The target is an N-acetyltransferase from Eubacteriales: MEYFNIRFREMSDDEFDKFAKWNIVDYSQDLVKSGLCSEENAFESAKKSFNGLIPQGKYTKDNFIYVVVNRENEDVGFIWYQKYKEDIAFICDFLILEKFRKQGYGKQTLLLVEKEAKEKGLNKILLNVFKYNKSAFSLYKSLEYKIRDEEAENISMLKNI

The starting design is a 94-residue minibinder: MSIEERLREITRELRGLLRLWERGKSKEQFTLLMIVYAMELAIEVLREAGDPEAERIARMAEEAIEAVFSGRDRRARRLIRELLEELEAYLASR

The two are predicted to dock like this:
């Protein structure tokens, strides 16, 4: 029997602005650390890239961007997945807030994405994870995600649904 | 503004994104999504150019995107490196 202790809700405009800024800042830091942008230019470069990915923001077609909410109406995390070519749900970003980790919310979030992907007629879920993230590997393995390629520090895992 | 200027910008961005992916230092899902988007934009611009060489390169990009979404990361990175070489050659000829 499948019960969900969580639900997905849409982000408010303010929540989405914070979500977007967090992603832009995080990506800009990656650009600087990698030597691809100066500190001076990195934020605007990252902002341009992020806005290109979702040009209509939270309303961009085939992008599903949600706050994860528990039964106590607490916001425990967020999930962003994208539908690609009527076949694949690609998990673009996924976070359970540290305060709420190890309570099953991550597993529930992934199972709810799977349910929604099946309802959309999708056949696969794809995600990418760092090799060193043992807790994420354990979670994905427990949900029957399979490693497709192990030849880099980050790897793709795929689930047929 | 010009097709060539747009392709140069896309090529530069894609090269940087591939480097980020290979190093494993960014949010990997996010980086892959940006790689796919950069390649989709390249396809659009190449098809706007309309010549047979541009169309051949656009099909290379489609193959690379398919490899990404098949989870075949090694193949995808190889195809993207080949795509970058072809884009650079195409632009140099202009």
């Amino acid at each position: 029997m499948e019960y969900f202790n969580i639900r997905f809700r849409e982000m408010s405009d303010d929540e989405f602005d914070k979500f977007a800024k967090w992603n832009i800042v995080d990506y800009s830091q990656d650009l600087v650390k990698s030597g691809l942008c100066s500190e001076e230019n990195a934020f605007e470069s990252a902002k341009k890239s992020f806005n290109g990915l979702i040009p209509q923001g939270k309303y961009t077609k085939d992008n599903f961007i949600y706050v994860v909410v528990n039964r106590e109406n607490e916001d425990v995390g967020f999930i962003w997945y994208q539908k690609y070519k009527e076949d694949i749900a690609f998990i673009c970003d996924f976070l359970i807030l540290e305060k709420f980790r190890k309570q099953g919310y991550g597993k529930q979030t992934l199972l709810l994405v799977e349910k929604e992907a099946k309802e959309k007629g999708l056949n696969k879920i794809l995600l990418n994870v760092f090799k060193y993230n043992k807790s994420a590997f354990s979670l994905y393995k427990s949900l029957e995600y399979k490693i497709r390629d192990e030849e880099a520090e980050n790897i793709s895992m795929l689930k047929n649904i | 503004m010009s097709i060539e200027e747009r392709l140069r910008e896309i090529t530069r961005e894609l090269r940087g994104l591939l480097r980020l992916w290979e190093r494993g230092k960014s949010k990997e899902q996010f980086t892959l999504l940006m790689i796919v988007y950069a390649m989709e934009l390249a396809i659009e611009v190449l098809r706007e150019a309309g010549d047979p060489e541009a169309e051949r390169i656009a099909r290379m990009a489609e193959e690379a995107i398919e490899a990404v979404f098949s989870g075949r990361d090694r193949r995808a990175r190889r195809l993207i490196r080949e795509l970058l070489e072809e884009l650079e050659a195409y632009l140099a000829s202009r």

Every structure and every effect described here comes from a computed prediction of the complex, with nothing measured in the laboratory.

The first mutant, F69→W, has a predicted affinity similar to that of the parent sequence, meaning the best design so far, here the starting one. In the binder's third helix, F69 rests against target Y84, I88 and F90. Tryptophan keeps Y84 and F90 and trades I88 for L126. This hydrophobic patch seems to accept either aromatic side chain, and phenylalanine stays.

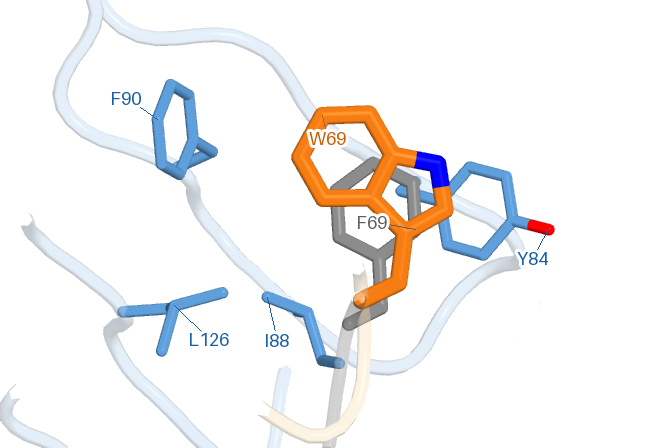
F69→W beside target Y84, I88, F90 and L126, with the old side chain gray, the new one orange and the target's residues blue. Here and below, any dashes link polar atoms that lie close in one sampled model; only those that persist from model to model count as bonds in the text.

Modelled binding after Q29→M is on par with that of the parent sequence. From the loop after the binder's first helix, Q29 lies against target F90, I91, C92 and N128 and hydrogen-bonds to the N128 backbone. Methionine loses that bond but keeps the neighbours and adds target L127, so nonpolar contact may make up the difference. The mutation is not kept.

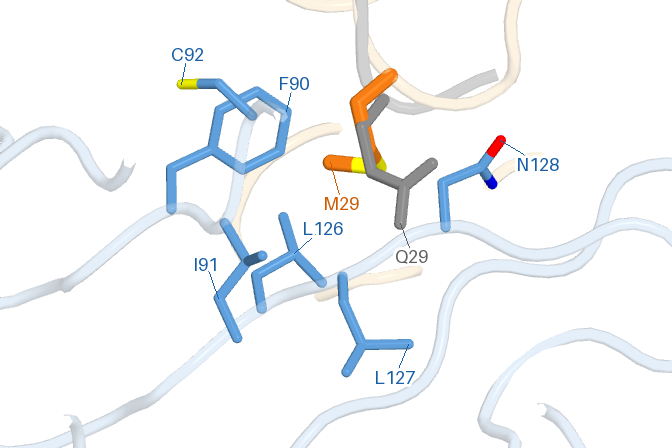
Q29→M among target F90, I91, C92, L127 and N128.

All told, the G24→M mutant is predicted to bind no differently. Glycine, in the same binder loop, only grazes target F130 and N154, whereas methionine reaches target K33. Binder S26 gains a hydrogen bond to target D30, but binder R23 loses its bond to the target S34 backbone. Gains and losses plausibly cancel, and glycine remains.

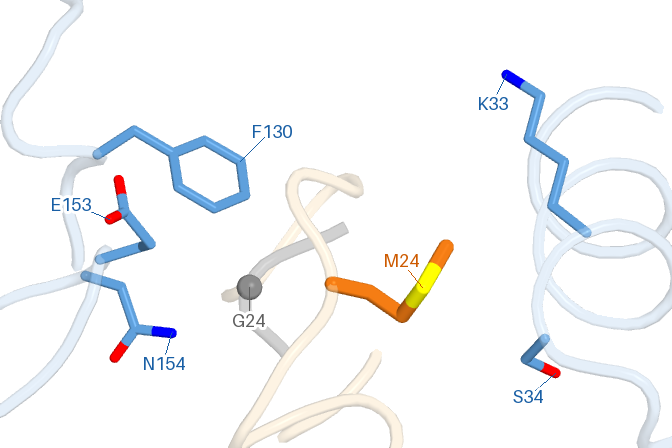
G24→M with target K33, S34, F130 and N154.

With R74→K, computed binding comes out about equal to that of the parent sequence, which is retained. In the binder's fourth helix, R74 forms a salt bridge with target E151 and a backbone hydrogen bond to target D149. Lysine keeps the backbone bond and still touches E151, but without the salt bridge, suggesting that this ion pair is dispensable.

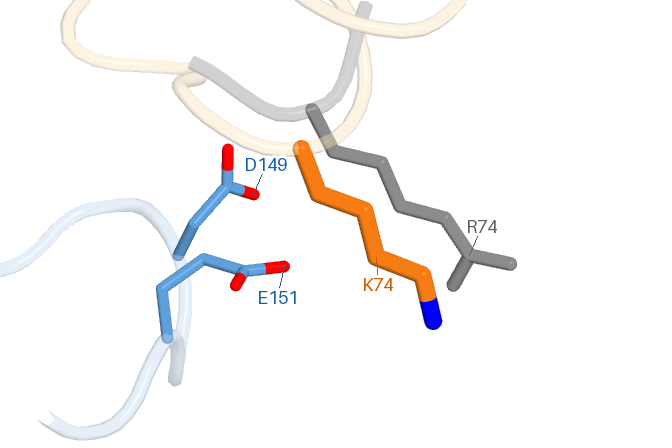
R74→K next to target D149 and E151.

The double mutant I65→A/R72→Q is probably indistinguishable from the parent sequence in predicted affinity. Shortening binder I65, in the third helix, removes most of its contact with target Y84. Binder loop position 72 skims target D149 as arginine, and R148 and D149 as glutamine. Neither original side chain appears essential here, and the pair is set aside.

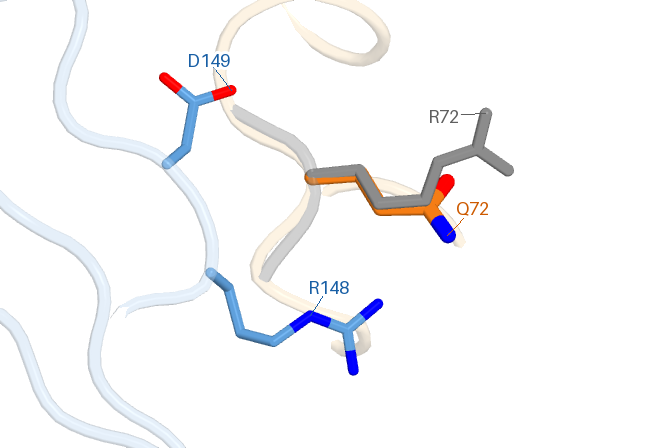
R72→Q near target R148 and D149.

Think of R23→N as a neutral mutation for predicted binding. In the binder's first helix, R23 leans on target S34 and hydrogen-bonds to its backbone. The shorter asparagine gives up both interactions and merely brushes target E153. Binder L20 now meets target S34, which may compensate. The parent sequence is unchanged.

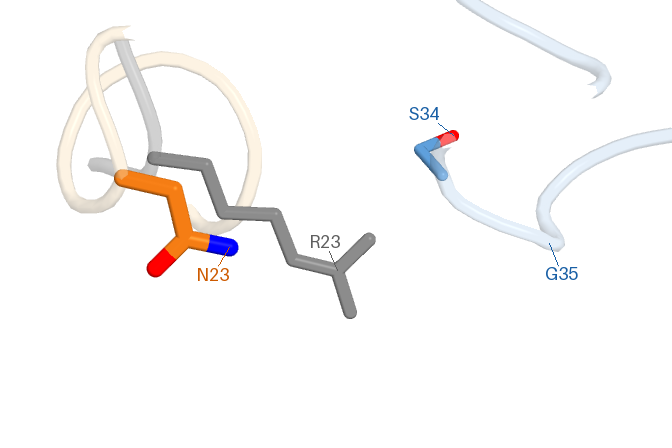
R23→N alongside target S34 and G35.

For G71→Y, predicted affinity is lower than for the parent sequence. Glycine, in the loop between the binder's third and fourth helices, makes only glancing contact with target L126, R148, D149 and S156. Tyrosine lies against target R148 and L158 and hydrogen-bonds to N160, yet binder S70 loses its backbone bond to target R148. A bulky residue may distort a turn that suits glycine, so added contacts need not help. Glycine is kept.

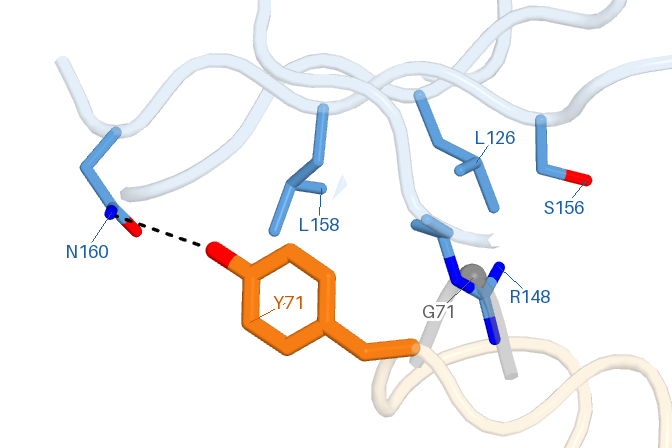
G71→Y with target L126, R148, S156, L158 and N160.

Binding after E9→L/Q29→M is expected to match that of the parent sequence. Binder E9, in the first helix, scarcely reaches target K48, and leucine finds no lasting partner. Binder M29 again exchanges the hydrogen bond to the target N128 backbone for contact with L127, this time also leaving target F90. The result agrees with Q29→M alone, and neither mutation is adopted.

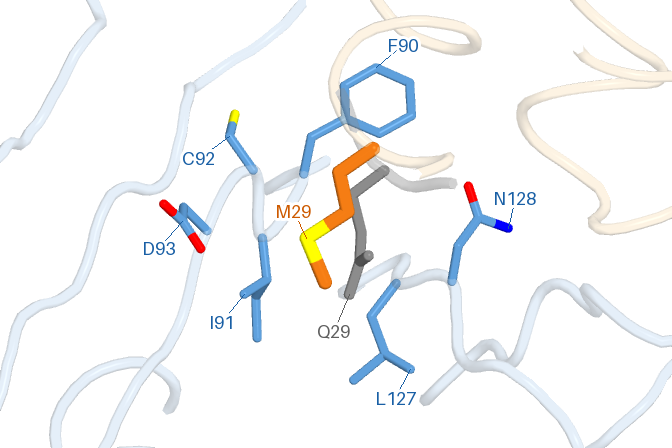
Q29→M with target F90, I91, C92, D93, L127 and N128.

Overall, the R23→F/E40→L mutant binds no differently in the prediction. Phenylalanine at binder position 23 abandons target S34 and settles nowhere else on the target. In the binder's second helix, leucine cannot make the hydrogen bond that E40 makes to target Y84. Both polar contacts seem expendable, and the parent sequence stands.

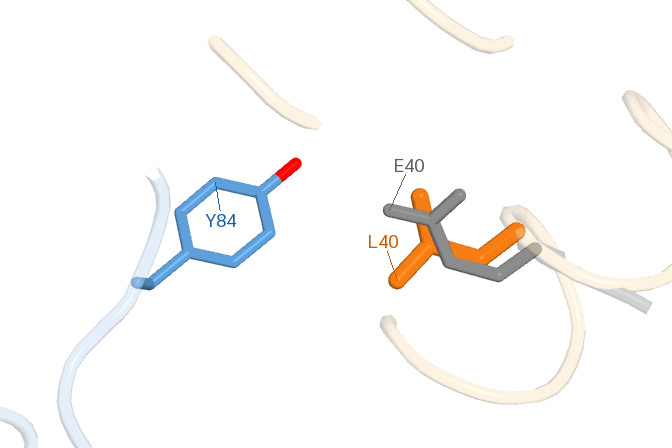
E40→L beside target Y84.

With Q29→R/L33→Y, predicted binding comes out weaker than for the parent sequence. Arginine leaves the glutamine's site at target F90, I91, C92 and N128 for D93, while binder K27 loses its salt bridge to that aspartate and its hydrogen bond to target N23. Tyrosine, in the binder's second helix, keeps leucine's contacts with target L53, Q82, F90 and C92 and adds a hydrogen bond to Q82. Arginine may displace the lysine, but crowding by tyrosine cannot be excluded. Both mutations are dropped.

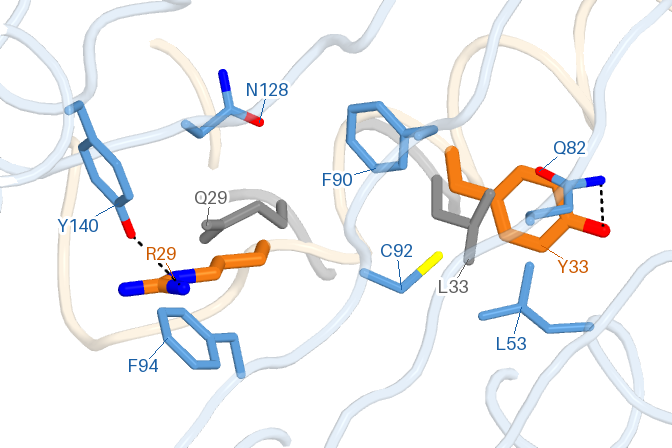
Q29→R/L33→Y among target L53, Q82, F90, C92 and N128.

M34→R probably cannot be told apart from the parent sequence in modelled binding. In the binder's second helix, methionine nestles against target Y27, S49 and L53. Arginine still touches Y27 and L53 and hydrogen-bonds to S49. Its long aliphatic stem may stand in for methionine while its tip finds a polar partner. Methionine stays.

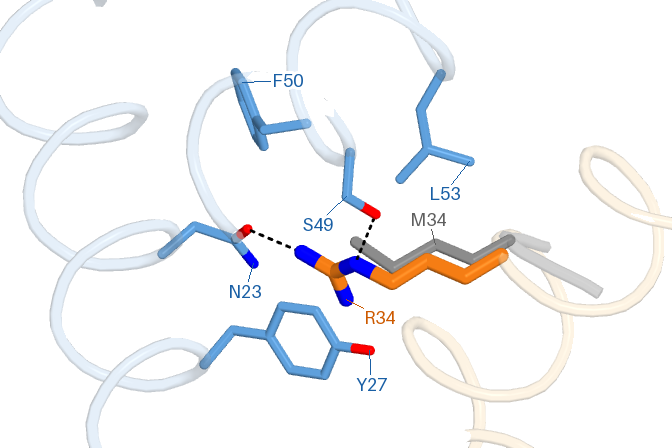
M34→R with target N23, Y27, S49, F50 and L53.

Regard M34→N as neutral for predicted binding. Asparagine at this binder position holds on to target Y27 but loses S49 and L53. Methionine's full reach therefore seems unnecessary, and contact with the Y27 ring may be enough. The mutation is not carried forward.

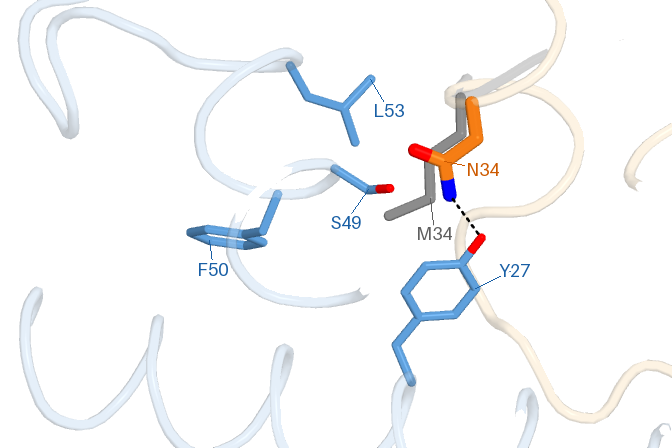
M34→N facing target Y27, S49, F50 and L53.

The computed affinity of R19→I/V68→Y is lower than that of the parent sequence. Binder position 19, in the first helix, hardly meets target L36 in either form. In the third helix, V68 just reaches target L126, whereas tyrosine contacts target F90 and hydrogen-bonds to N128. Meanwhile binder E28 loses target N128 and N154, and binder F30 loses target L53. The larger ring may push that binder loop aside, although the two mutations are not tested separately. Neither is kept.

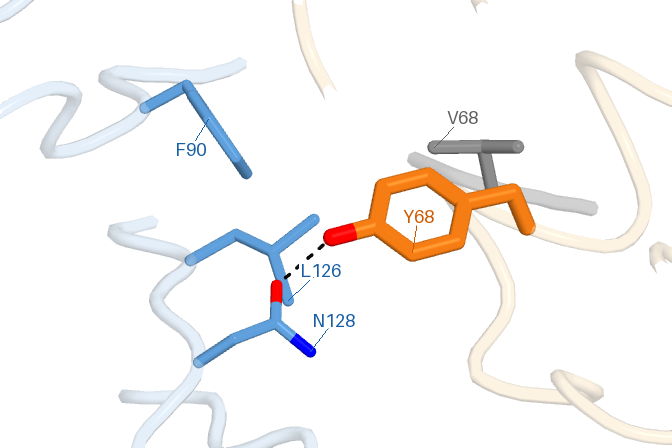
V68→Y near target F90, L126 and N128.

After L32→T/L33→M, both in the binder's second helix, predicted binding is level with that of the parent sequence. Threonine keeps target F90 and replaces leucine's packing against target N128 with a hydrogen bond. Methionine retains target L53, F90 and C92 but loses Q82. The nonpolar surface stays covered, which may explain the tolerance. Both leucines remain.

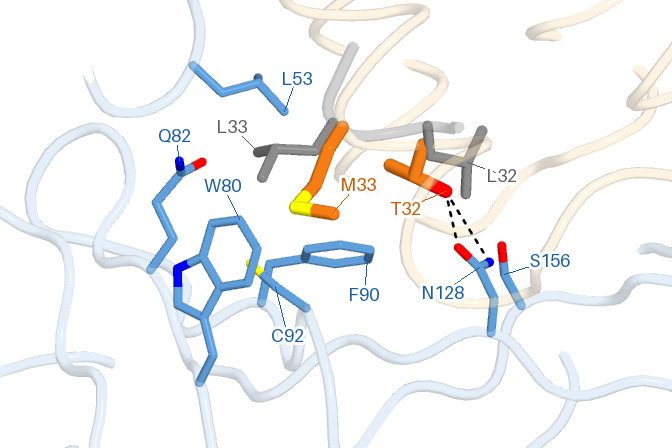
L32→T/L33→M among target L53, Q82, F90, C92 and N128.

All told, the D73→Q mutant is predicted to bind the target more strongly. At the start of the binder's fourth helix, aspartate hydrogen-bonds to target S156 but sits against target D149, another negative charge. Glutamine preserves the backbone bond to D149, lies along target D149, N154 and S156, and hydrogen-bonds to target N128. The binder's G71 backbone now bonds to S156, and binder E66 replaces E40 as the hydrogen-bond partner of target Y84. Relief of charge repulsion and a longer reach are both plausible causes. This mutant becomes the parent sequence.

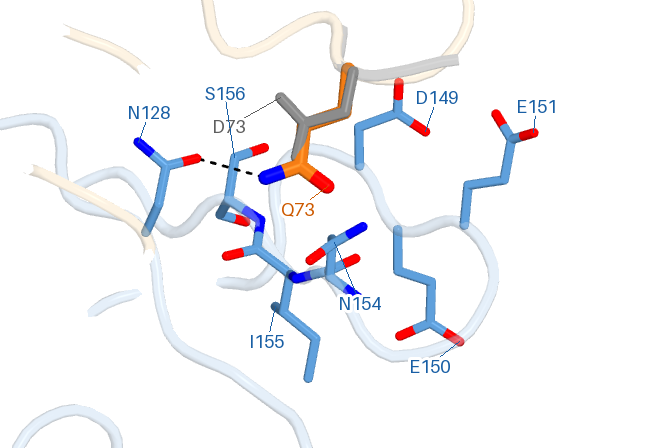
D73→Q with target N128, D149, N154 and S156.

With S26→R/R72→G, modelled binding comes out weaker than for the new parent sequence. Binder loop residue S26 touches target D30; arginine forms salt bridges with target D26 and D30 but also approaches the positive target K33. Glycine at binder position 72 removes a like-charge pairing with target R148, along with the packing against it. Repulsion at K33, lost packing or a floppier loop could each outweigh the new salt bridges. The pair is discarded.

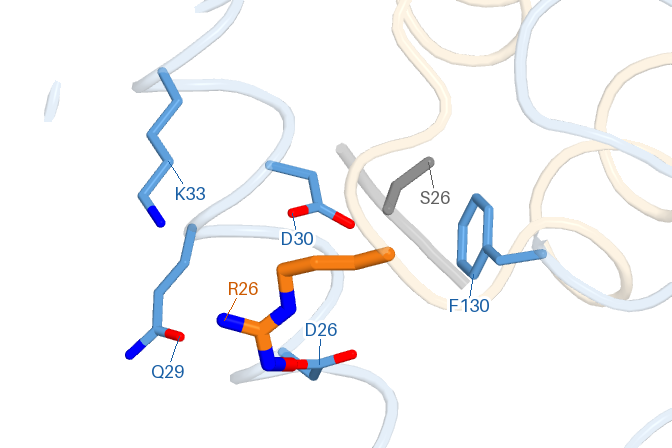
S26→R beside target D26, D30, K33 and F130.

M34→A is probably a looser binder than the parent sequence, according to the prediction. Methionine spans target Y27, S49 and L53, while alanine only grazes Y27 and L53, and binder L32 also loses target N128. Arginine and asparagine, both tolerated in the earlier parent sequence, keep firm contact with Y27, so alanine may simply be too short. Methionine is retained.

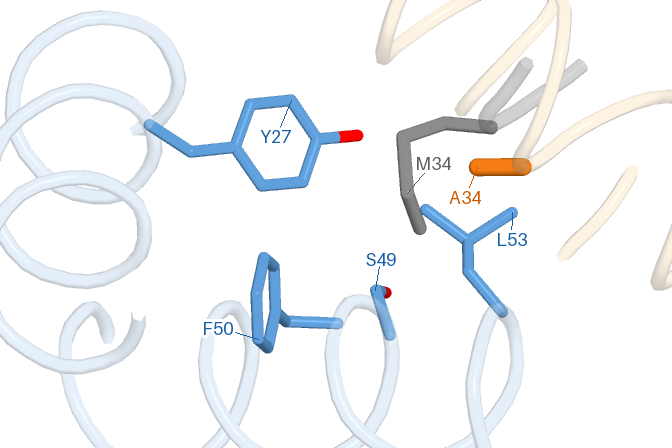
M34→A opposite target Y27, S49, F50 and L53.

Think of E28→N/T31→L as a predicted upgrade to binding. Binder loop residue E28 lies against target N128, F130 and N154, and T31, in the second helix, has no consistent target partner. Both replacements only skim target Y27, D30 and F130, so their own contacts do not explain the gain. In the binder's first helix, however, W21 now meets and hydrogen-bonds to target N154, and L17 takes over target L36 from L20. Binder E13 and K27 lose hydrogen bonds to target S49 and N23, respectively. The binder appears to reseat itself, with neither mutation separately creditable, and both are carried forward.

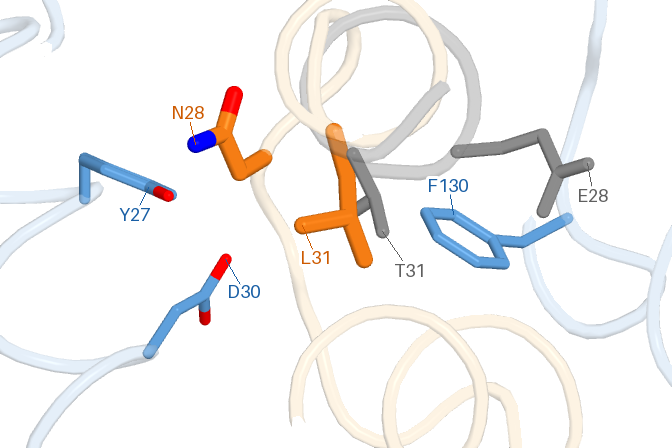
E28→N/T31→L near target Y27, D30 and F130, with the old binder laid onto the new pose.

The best design overall is D73→Q/E28→N/T31→L, which has a confidently modelled interface and is predicted to bind far better than the starting design: MSIEERLREITRELRGLLRLWERGKSKNQFLLLMIVYAMELAIEVLREAGDPEAERIARMAEEAIEAVFSGRQRRARRLIRELLEELEAYLASR

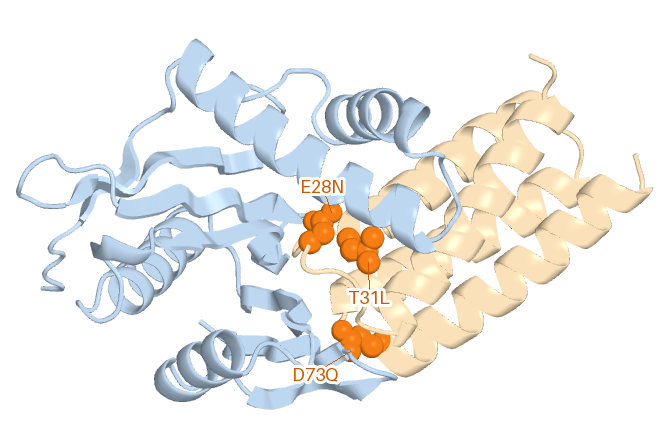
The whole final complex, with the target pale blue, the binder pale orange and the side chains that differ from the start shown as orange spheres.

Against this target, the predictions favor a hydrophobic centre. Binder F30, L33, M34 and Y37 together cover target Y27, F50, L53, W80, F90 and C92, and binder F69 covers target Y84 and F90. Binder position 69 accepts phenylalanine or tryptophan, position 33 leucine or methionine, and position 34 seems to need enough length to reach target Y27. In the first helix, binder L17 and W21 extend the interface to target L36, F130 and N154. The roles of L17, W21, F30 and Y37 rest on their contacts alone, since none is mutated.

Around that centre, the predictions favor neutral glutamine over aspartate at binder position 73, beside the acidic target D149, and the combination of asparagine at 28 with leucine at 31. They also favor keeping glycine at 71, within a stretch whose backbone hydrogen-bonds to target R148, D149 and S156. Binder positions 23, 24 and 74 tolerate the substitutions tried, and position 29 takes glutamine or methionine.

The changes to avoid, on these predictions, are tyrosine at binder position 71, alanine at 34, and the pairs Q29→R/L33→Y, R19→I/V68→Y and S26→R/R72→G. Most of these add a hydrogen bond or salt bridge and still lower predicted affinity, which suggests that a larger side chain must be judged by what it displaces as well as by what it touches.